Mutating a minibinder against a four-helix bundle protein

The starting design was a helical minibinder of 94 residues, modelled against a four-helix bundle protein from an Omnitrophica bacterium. The structures and binding outcomes described here are all predictions, with no affinity measurements behind them.

Target: MYTVFLNIALRSAFEVDSWINLIKDGKILNISSNSMLDAIKAENEQIIKMLIKLIHSQIHLKLNTQNLPLKT

Starting design: HSERRALYQFFLQLLVVFIARGLIRSGDEDEELVARFIRMYERIREKIEEGDDDALDDLFEFLEAIREAFPDQPSLQERLDILMELMEEFRRNQ

Predicted complex (target, then binder):
């Protein structure tokens, strides 16, 4: 389901960020294109923000249909 | 080996991020497609955790499924091509 995927994707995005930092700091994979890693990291950060926003939107819809109104 | 497992995890997680990009840009909420991606993700994750070297073949399958799902996103297709080339280089050095 879409919500399940959004949570998987958010965890994956945080792991990608951690992997990129380790690669750049330790040069473990000896990737010659630091500009490629920087581009992936920047895109990943934008995707994290979008995923957090989408997940919060799903949580708010669920609370709105089940519980007392919350100040949002 | 732990380094190989870490690399497979990186490939897997990056592919999931590419799916998220594809879904966000398309705005498509095809639940059948998403369910298929979740099943592929869980299967591959389990294989990687068990140290099954066949996981790399499944990662290539996953990449191709993403390519087929978002044919009208040329920037995503370019990133998939780059990742595929990196994964092929890894396979050749095995």
């Amino acid at each position: 389901m879409y919500t399940v995927f959004l949570n998987i994707a958010l965890r994956s995005a945080f792991e990608v960020d951690s992997w990129i930092n380790l690669i750049k700091d330790g040069k473990i994979l000896n990737i010659s294109s630091n500009s490629m890693l920087d581009a992936i990291k920047a895109e990943n950060e934008q995707i994290i923000k979008m995923l957090i926003k989408l997940i919060h939107s799903q949580i708010h819809l669920k609370l709105n249909t089940q519980n007392l109104p919350l100040k949002t | 080996h732990s380094e190989r497992r870490a690399l497979y995890q990186f490939f897997l997680q990056l592919l999931v991020v590419f799916i998220a990009r594809g879904l966000i840009r398309s705005g498509d909420e095809d639940e059948e497609l998403v369910a298929r991606f979740i099943r592929m993700y869980e299967r591959i994750r389990e294989k990687i955790e068990e140290g099954d070297d066949d996981a790399l073949d499944d990662l290539f399958e996953f990449l191709e499924a993403i390519r087929e799902a978002f044919p009208d996103q040329p920037s995503l297709q370019e990133r998939l091509d780059i990742l595929m080339e990196l994964m092929e280089e890894f396979r050749r050095n095995q």

The binder laid its first helix along a largely hydrophobic face of the target, running from the target's W19 and L29 past S12 to F5 and L54. Its second helix covered the target's N-terminal residues, and its fourth reached M36 and E43 of the target. Each round mutated the template, meaning the best design so far, and was judged against it.

The first round made E29->R in a binder loop, where the glutamate rested on the target's Y2. Predicted binding was unchanged. Arginine lay against the same tyrosine, suggesting that this contact cared little about charge.

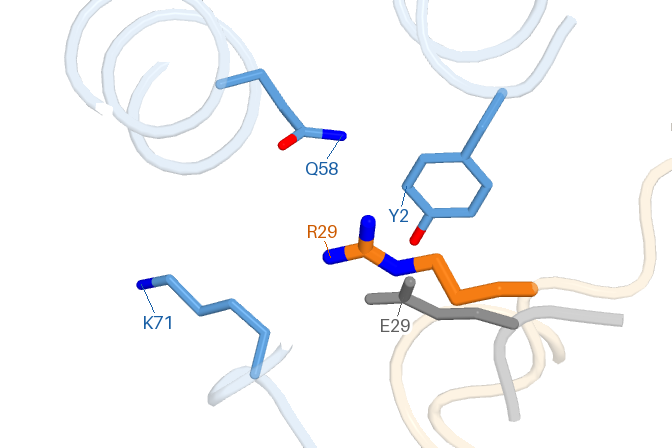
E29->R with target Y2, Q58 and K71, showing the old side chain in gray, the new one in orange and target residues in blue. Here and below, any dashes link polar atoms that lie close in one sampled model; a bond that most other predictions lack is treated as absent in the text.

E31->F replaced a glutamate in the second helix that only grazed the target's M1. The mutation was predicted to be neutral. The new ring packed against target Y2, but a contact at this edge apparently added little.

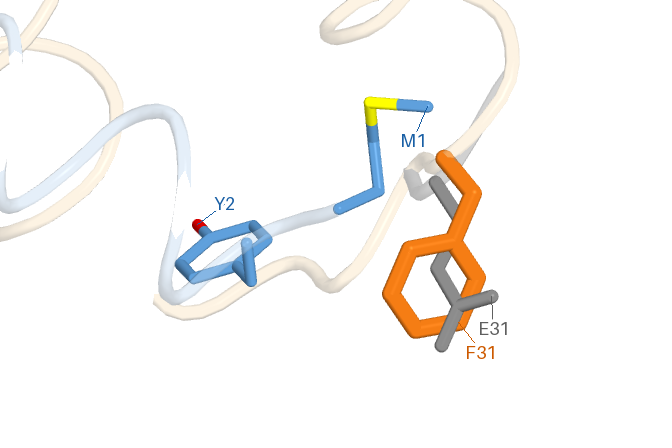
E31->F beside target M1 and Y2.

V17->Y and A20->L came together in the first helix, where the valine sat against target S12, A13 and I47 and the alanine against F5. The pair came out far behind in the prediction. No reliable bound arrangement emerged. Larger side chains probably crowded a close fit between helices, though neither mutation could be blamed individually.

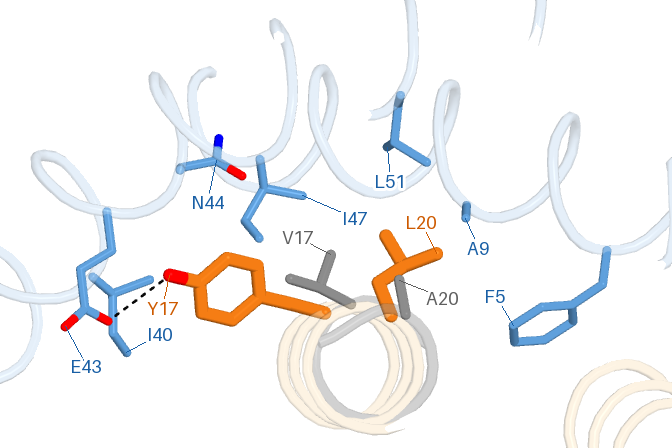
V17->Y and A20->L among target F5, A9, I40, E43, N44, I47 and L51.

A6->G removed a first-helix methyl group that lay on the target's W19. Computed binding held level. Glycine kept only a faint contact with the tryptophan, so the methyl seemed to have contributed little.

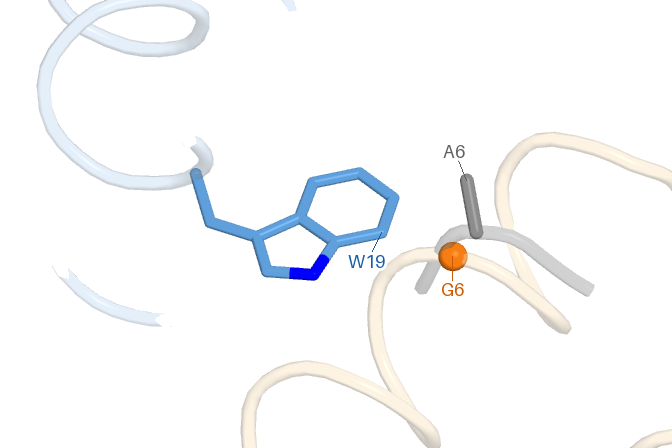
A6->G next to target W19.

In the second helix, I38->Y changed a residue nestled against target V4, F5 and I8. The modelled interface neither improved nor deteriorated. Tyrosine kept I8 and exchanged the other two for M1. Elsewhere, binder L23 reached target Y2, binder I24 reached L51, and binder E31 hydrogen-bonded to the backbone of M1. These gains may simply have offset the lost packing.

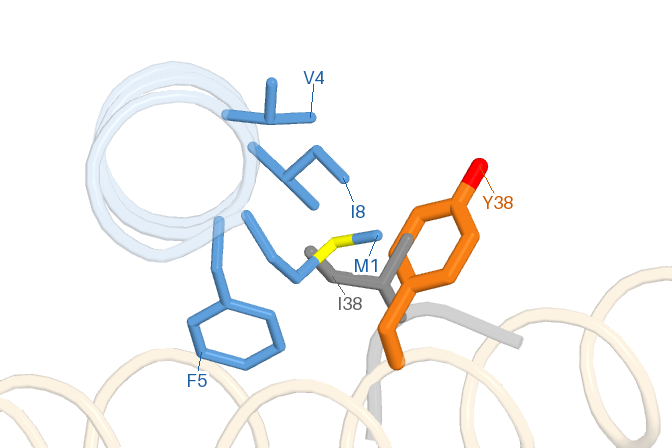
I38->Y with target M1, V4, F5 and I8.

R79->K altered the fourth-helix arginine that formed a salt bridge with target E43. This was predicted to be neutral. Lysine preserved the bridge and also packed on the glutamate, so either positive side chain appeared to serve.

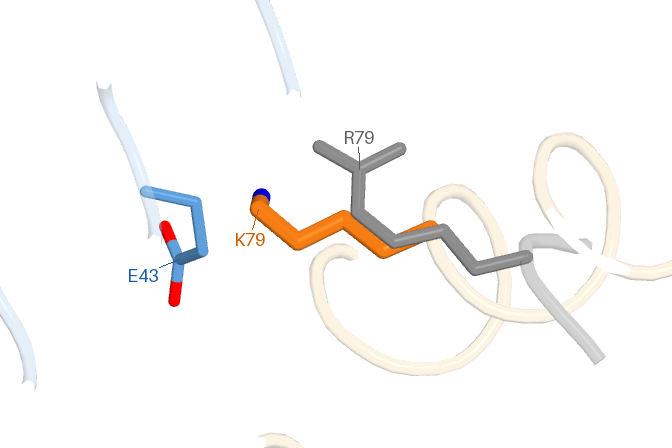
R79->K opposite target E43.

Next came V16->F, at a first-helix valine surrounded by target F5, I8, A9 and S12. Predicted binding stayed about the same. Phenylalanine retained all but S12, while the binder's Q13 moved a hydrogen bond from target S12 to W19. There seemed to be room for a ring, but no reward for it.

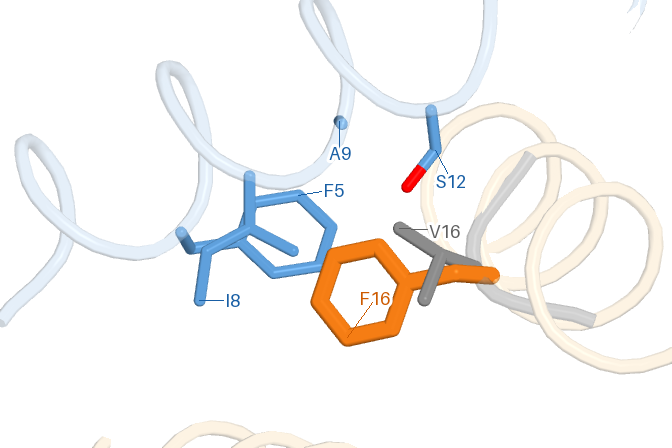
V16->F against target F5, I8, A9 and S12.

A20->K was combined with D28->Y. The alanine faced target F5, and the aspartate, in a loop, just brushed target Y2. Computed binding went down sharply, and the complex could not be modelled with confidence. Burying a long, charged side chain among hydrophobic residues would be costly, and both pairs that enlarged A20 fared badly. Still, position 20 was never changed alone, so its role remained an inference.

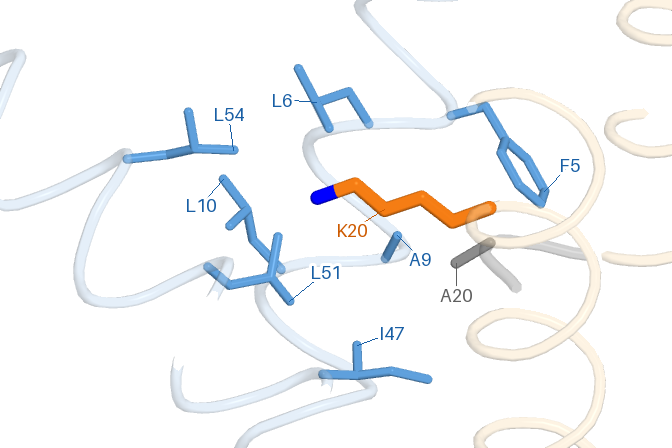
A20->K among target F5, L6, A9, L10, I47, L51 and L54.

L7->M exchanged a first-helix leucine that leaned on L29 in a target loop. The prediction showed no real change. Methionine only skimmed target I28 and I31, suggesting that the exact fit here mattered little.

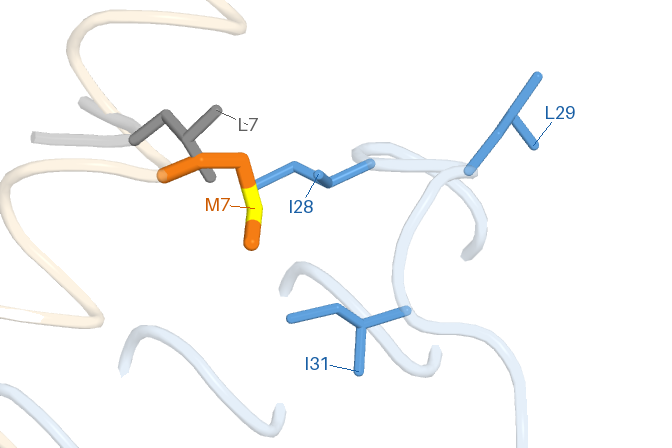
L7->M near target I28, L29 and I31.

L7->F put an aromatic ring in place of the same leucine on target L29. It came out level with the template in the prediction. The ring kept L29 and added I31, consistent with a loop that accepted various hydrophobic shapes without preferring one.

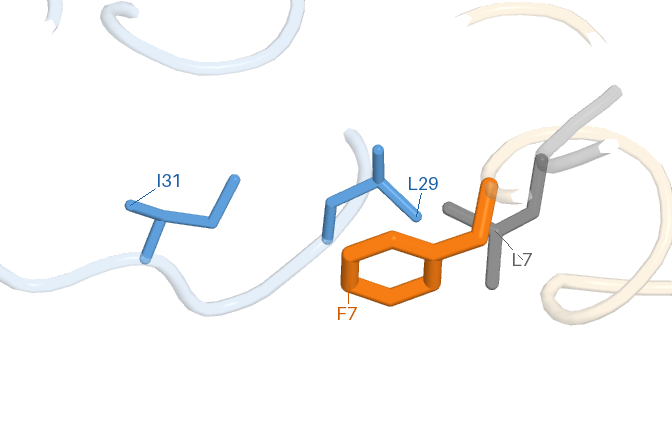
L7->F with target L29 and I31.

D28->E lengthened the loop aspartate that lay just within reach of target Y2. Predicted binding was unaffected. Glutamate carried the same charge and made the same marginal contact.

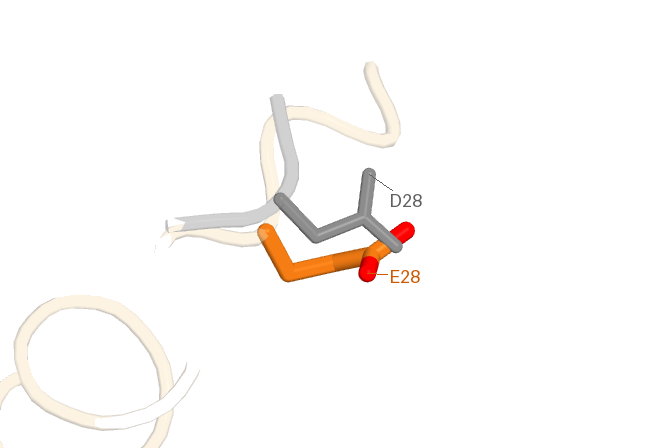
D28->E, with no target residue near enough to be drawn.

E31->A trimmed the second-helix glutamate that grazed target M1. Computed binding hardly moved. Alanine grazed M1 too, implying that the carboxylate had been doing little.

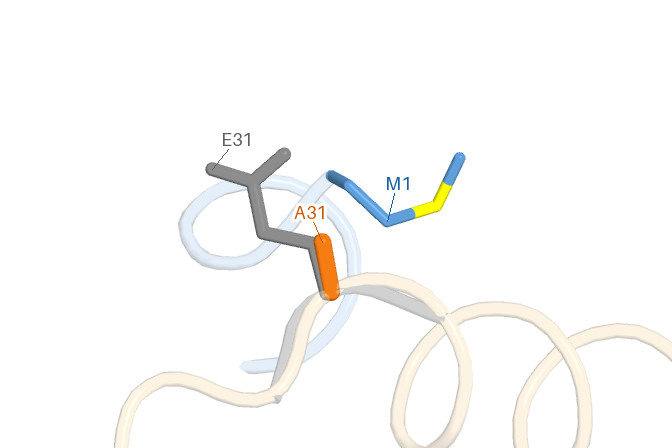
E31->A beside target M1.

E42->R reversed a charge in the second helix, at a residue lightly touching target I8. The modelled interface improved, and this design became the template. Arginine made only glancing contacts with target V4 and I8. Meanwhile the binder's R45 came close to the like-charged target R11, and the binder's R21 stopped packing on target E43. These contacts did not explain the gain.

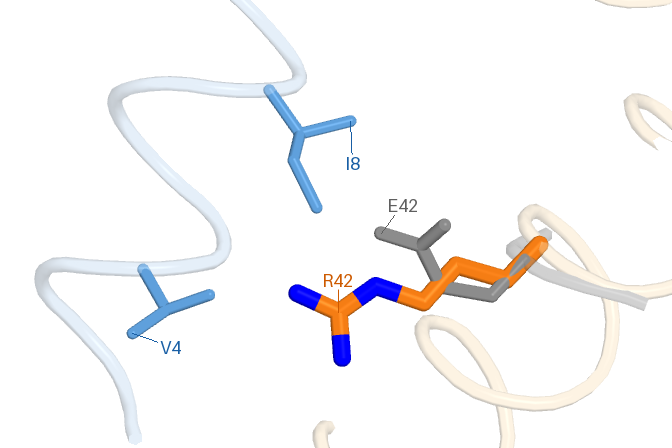
E42->R near target V4 and I8.

E89->Q removed a charge from the fourth helix, at a residue with no persistent target contact. The mutation was predicted to be deleterious and was dropped. Glutamine made no steady contact either, so any cause was presumably indirect, perhaps involving the binder's own stability or overall charge.

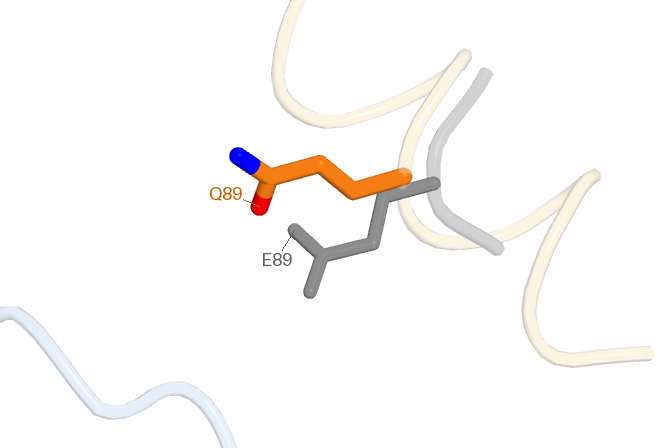
E89->Q, with no target residue close enough to appear.

A6->I was paired with E29->R, the alanine having rested on target W19 and the glutamate on target Y2. The pair came out ahead in the prediction, and both joined R42 in the template. Isoleucine extended from W19 to target I23 and I28, while arginine stayed on Y2. The added hydrophobic packing was a plausible cause, since E29->R alone had been neutral on the earlier template, but A6->I was never tried by itself.

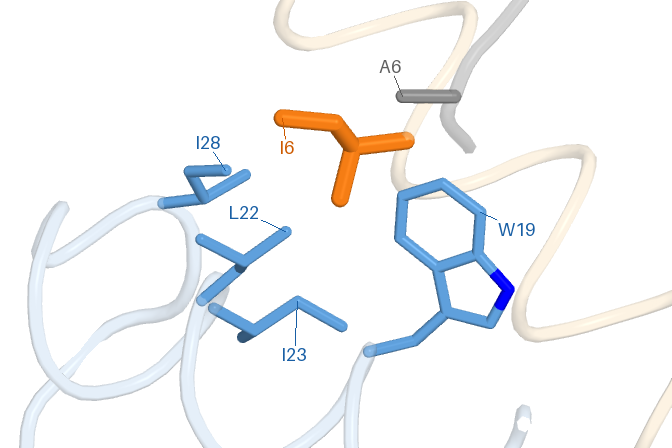
A6->I with target W19, L22, I23 and I28.

Q9->V replaced a first-helix glutamine lying against target W19. Predicted binding was greatly reduced, and the glutamine stayed. Valine still touched W19, but farther along the helix binder L14 lost target V16, binder A20 slipped from F5 to L51, and binder Q13 moved a hydrogen bond from S12 to W19. That last switch had been harmless with V16->F, so the wider loss of packing looked more telling. A short, branched side chain may have unseated the helix.

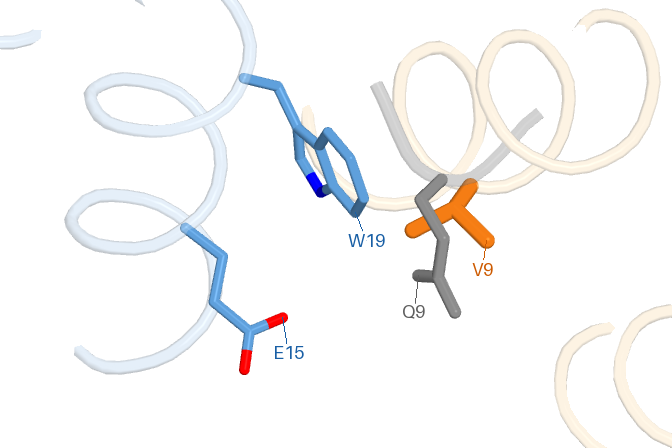
Q9->V beside target E15 and W19.

Q13->D changed a first-helix glutamine that packed against and hydrogen-bonded to target S12 and E15. Computed binding went up, and the aspartate was carried forward. It gave up the bond to E15 but held S12 and W19 at once, and also packed on the tryptophan. A carboxylate can accept hydrogen bonds from both a serine hydroxyl and an indole NH, which apparently outweighed the nearby negative charge of E15.

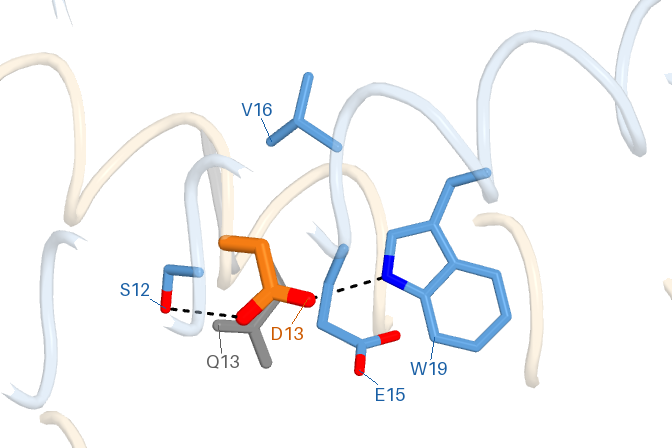
Q13->D among target S12, E15, V16 and W19.

E31->P placed proline near the start of the second helix, where the glutamate now brushed target M1 and Y2. It was predicted to be neutral, leaving the template as it was. Proline made no lasting target contact, in keeping with a peripheral position that had also tolerated phenylalanine and alanine.

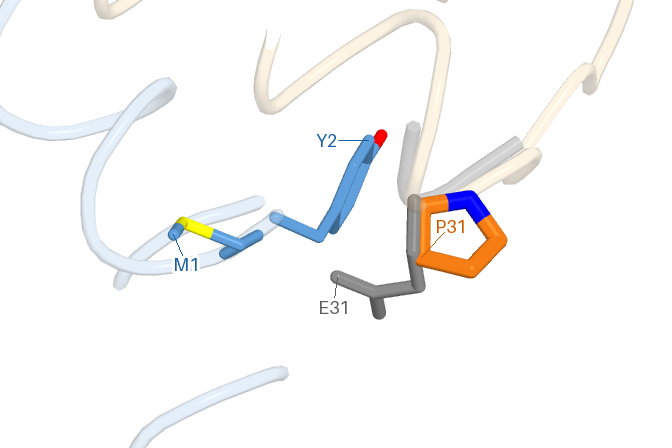
E31->P near target M1 and Y2.

The best design overall carried A6->I, Q13->D, E29->R and E42->R. Its interface was modelled with confidence, and its predicted binding was far better than that of the starting design.

Final design: HSERRILYQFFLDLLVVFIARGLIRSGDRDEELVARFIRMYRRIREKIEEGDDDALDDLFEFLEAIREAFPDQPSLQERLDILMELMEEFRRNQ

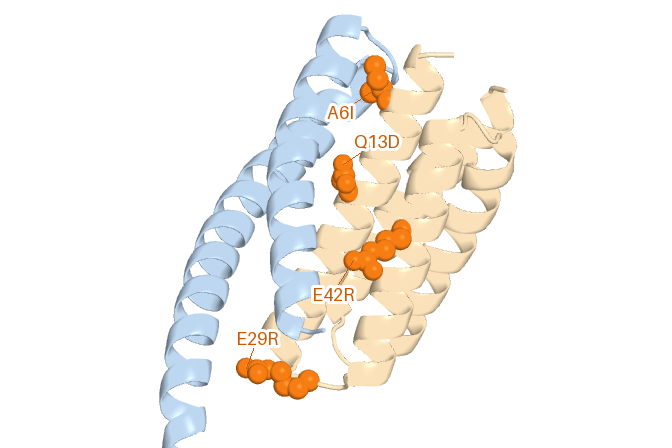
The final complex, with the target in pale blue, the binder in pale orange and side chains that differ from the start as orange spheres.

For this target, the predictions favored a closely seated helix that was mostly hydrophobic, with a few well-placed polar groups. Around the target's W19, I23, I28 and L29, the best design used hydrophobic residues at binder positions 6, 7 and 10, with glutamine at 9 and aspartate at 13 linking target S12 and W19. Binder L14, V16, V17, A20, I24, V34 and I38 covered the surface from target F5 and I8 across to I40, I47 and L54. Positions 7, 16 and 38 accepted aromatic rings without predicted gain. Binder R21 and R79 formed salt bridges with target E43, and lysine did equally well at 79.

The predictions argued against valine at binder position 9 and, less certainly because the mutations came in pairs, against bulk at 17 and 20 or charge at 20. Single changes at the edge, at 28, 29 and 31, made little difference. Arginine at 42 and glutamate at 89 were both favored, although no direct contact accounted for either preference.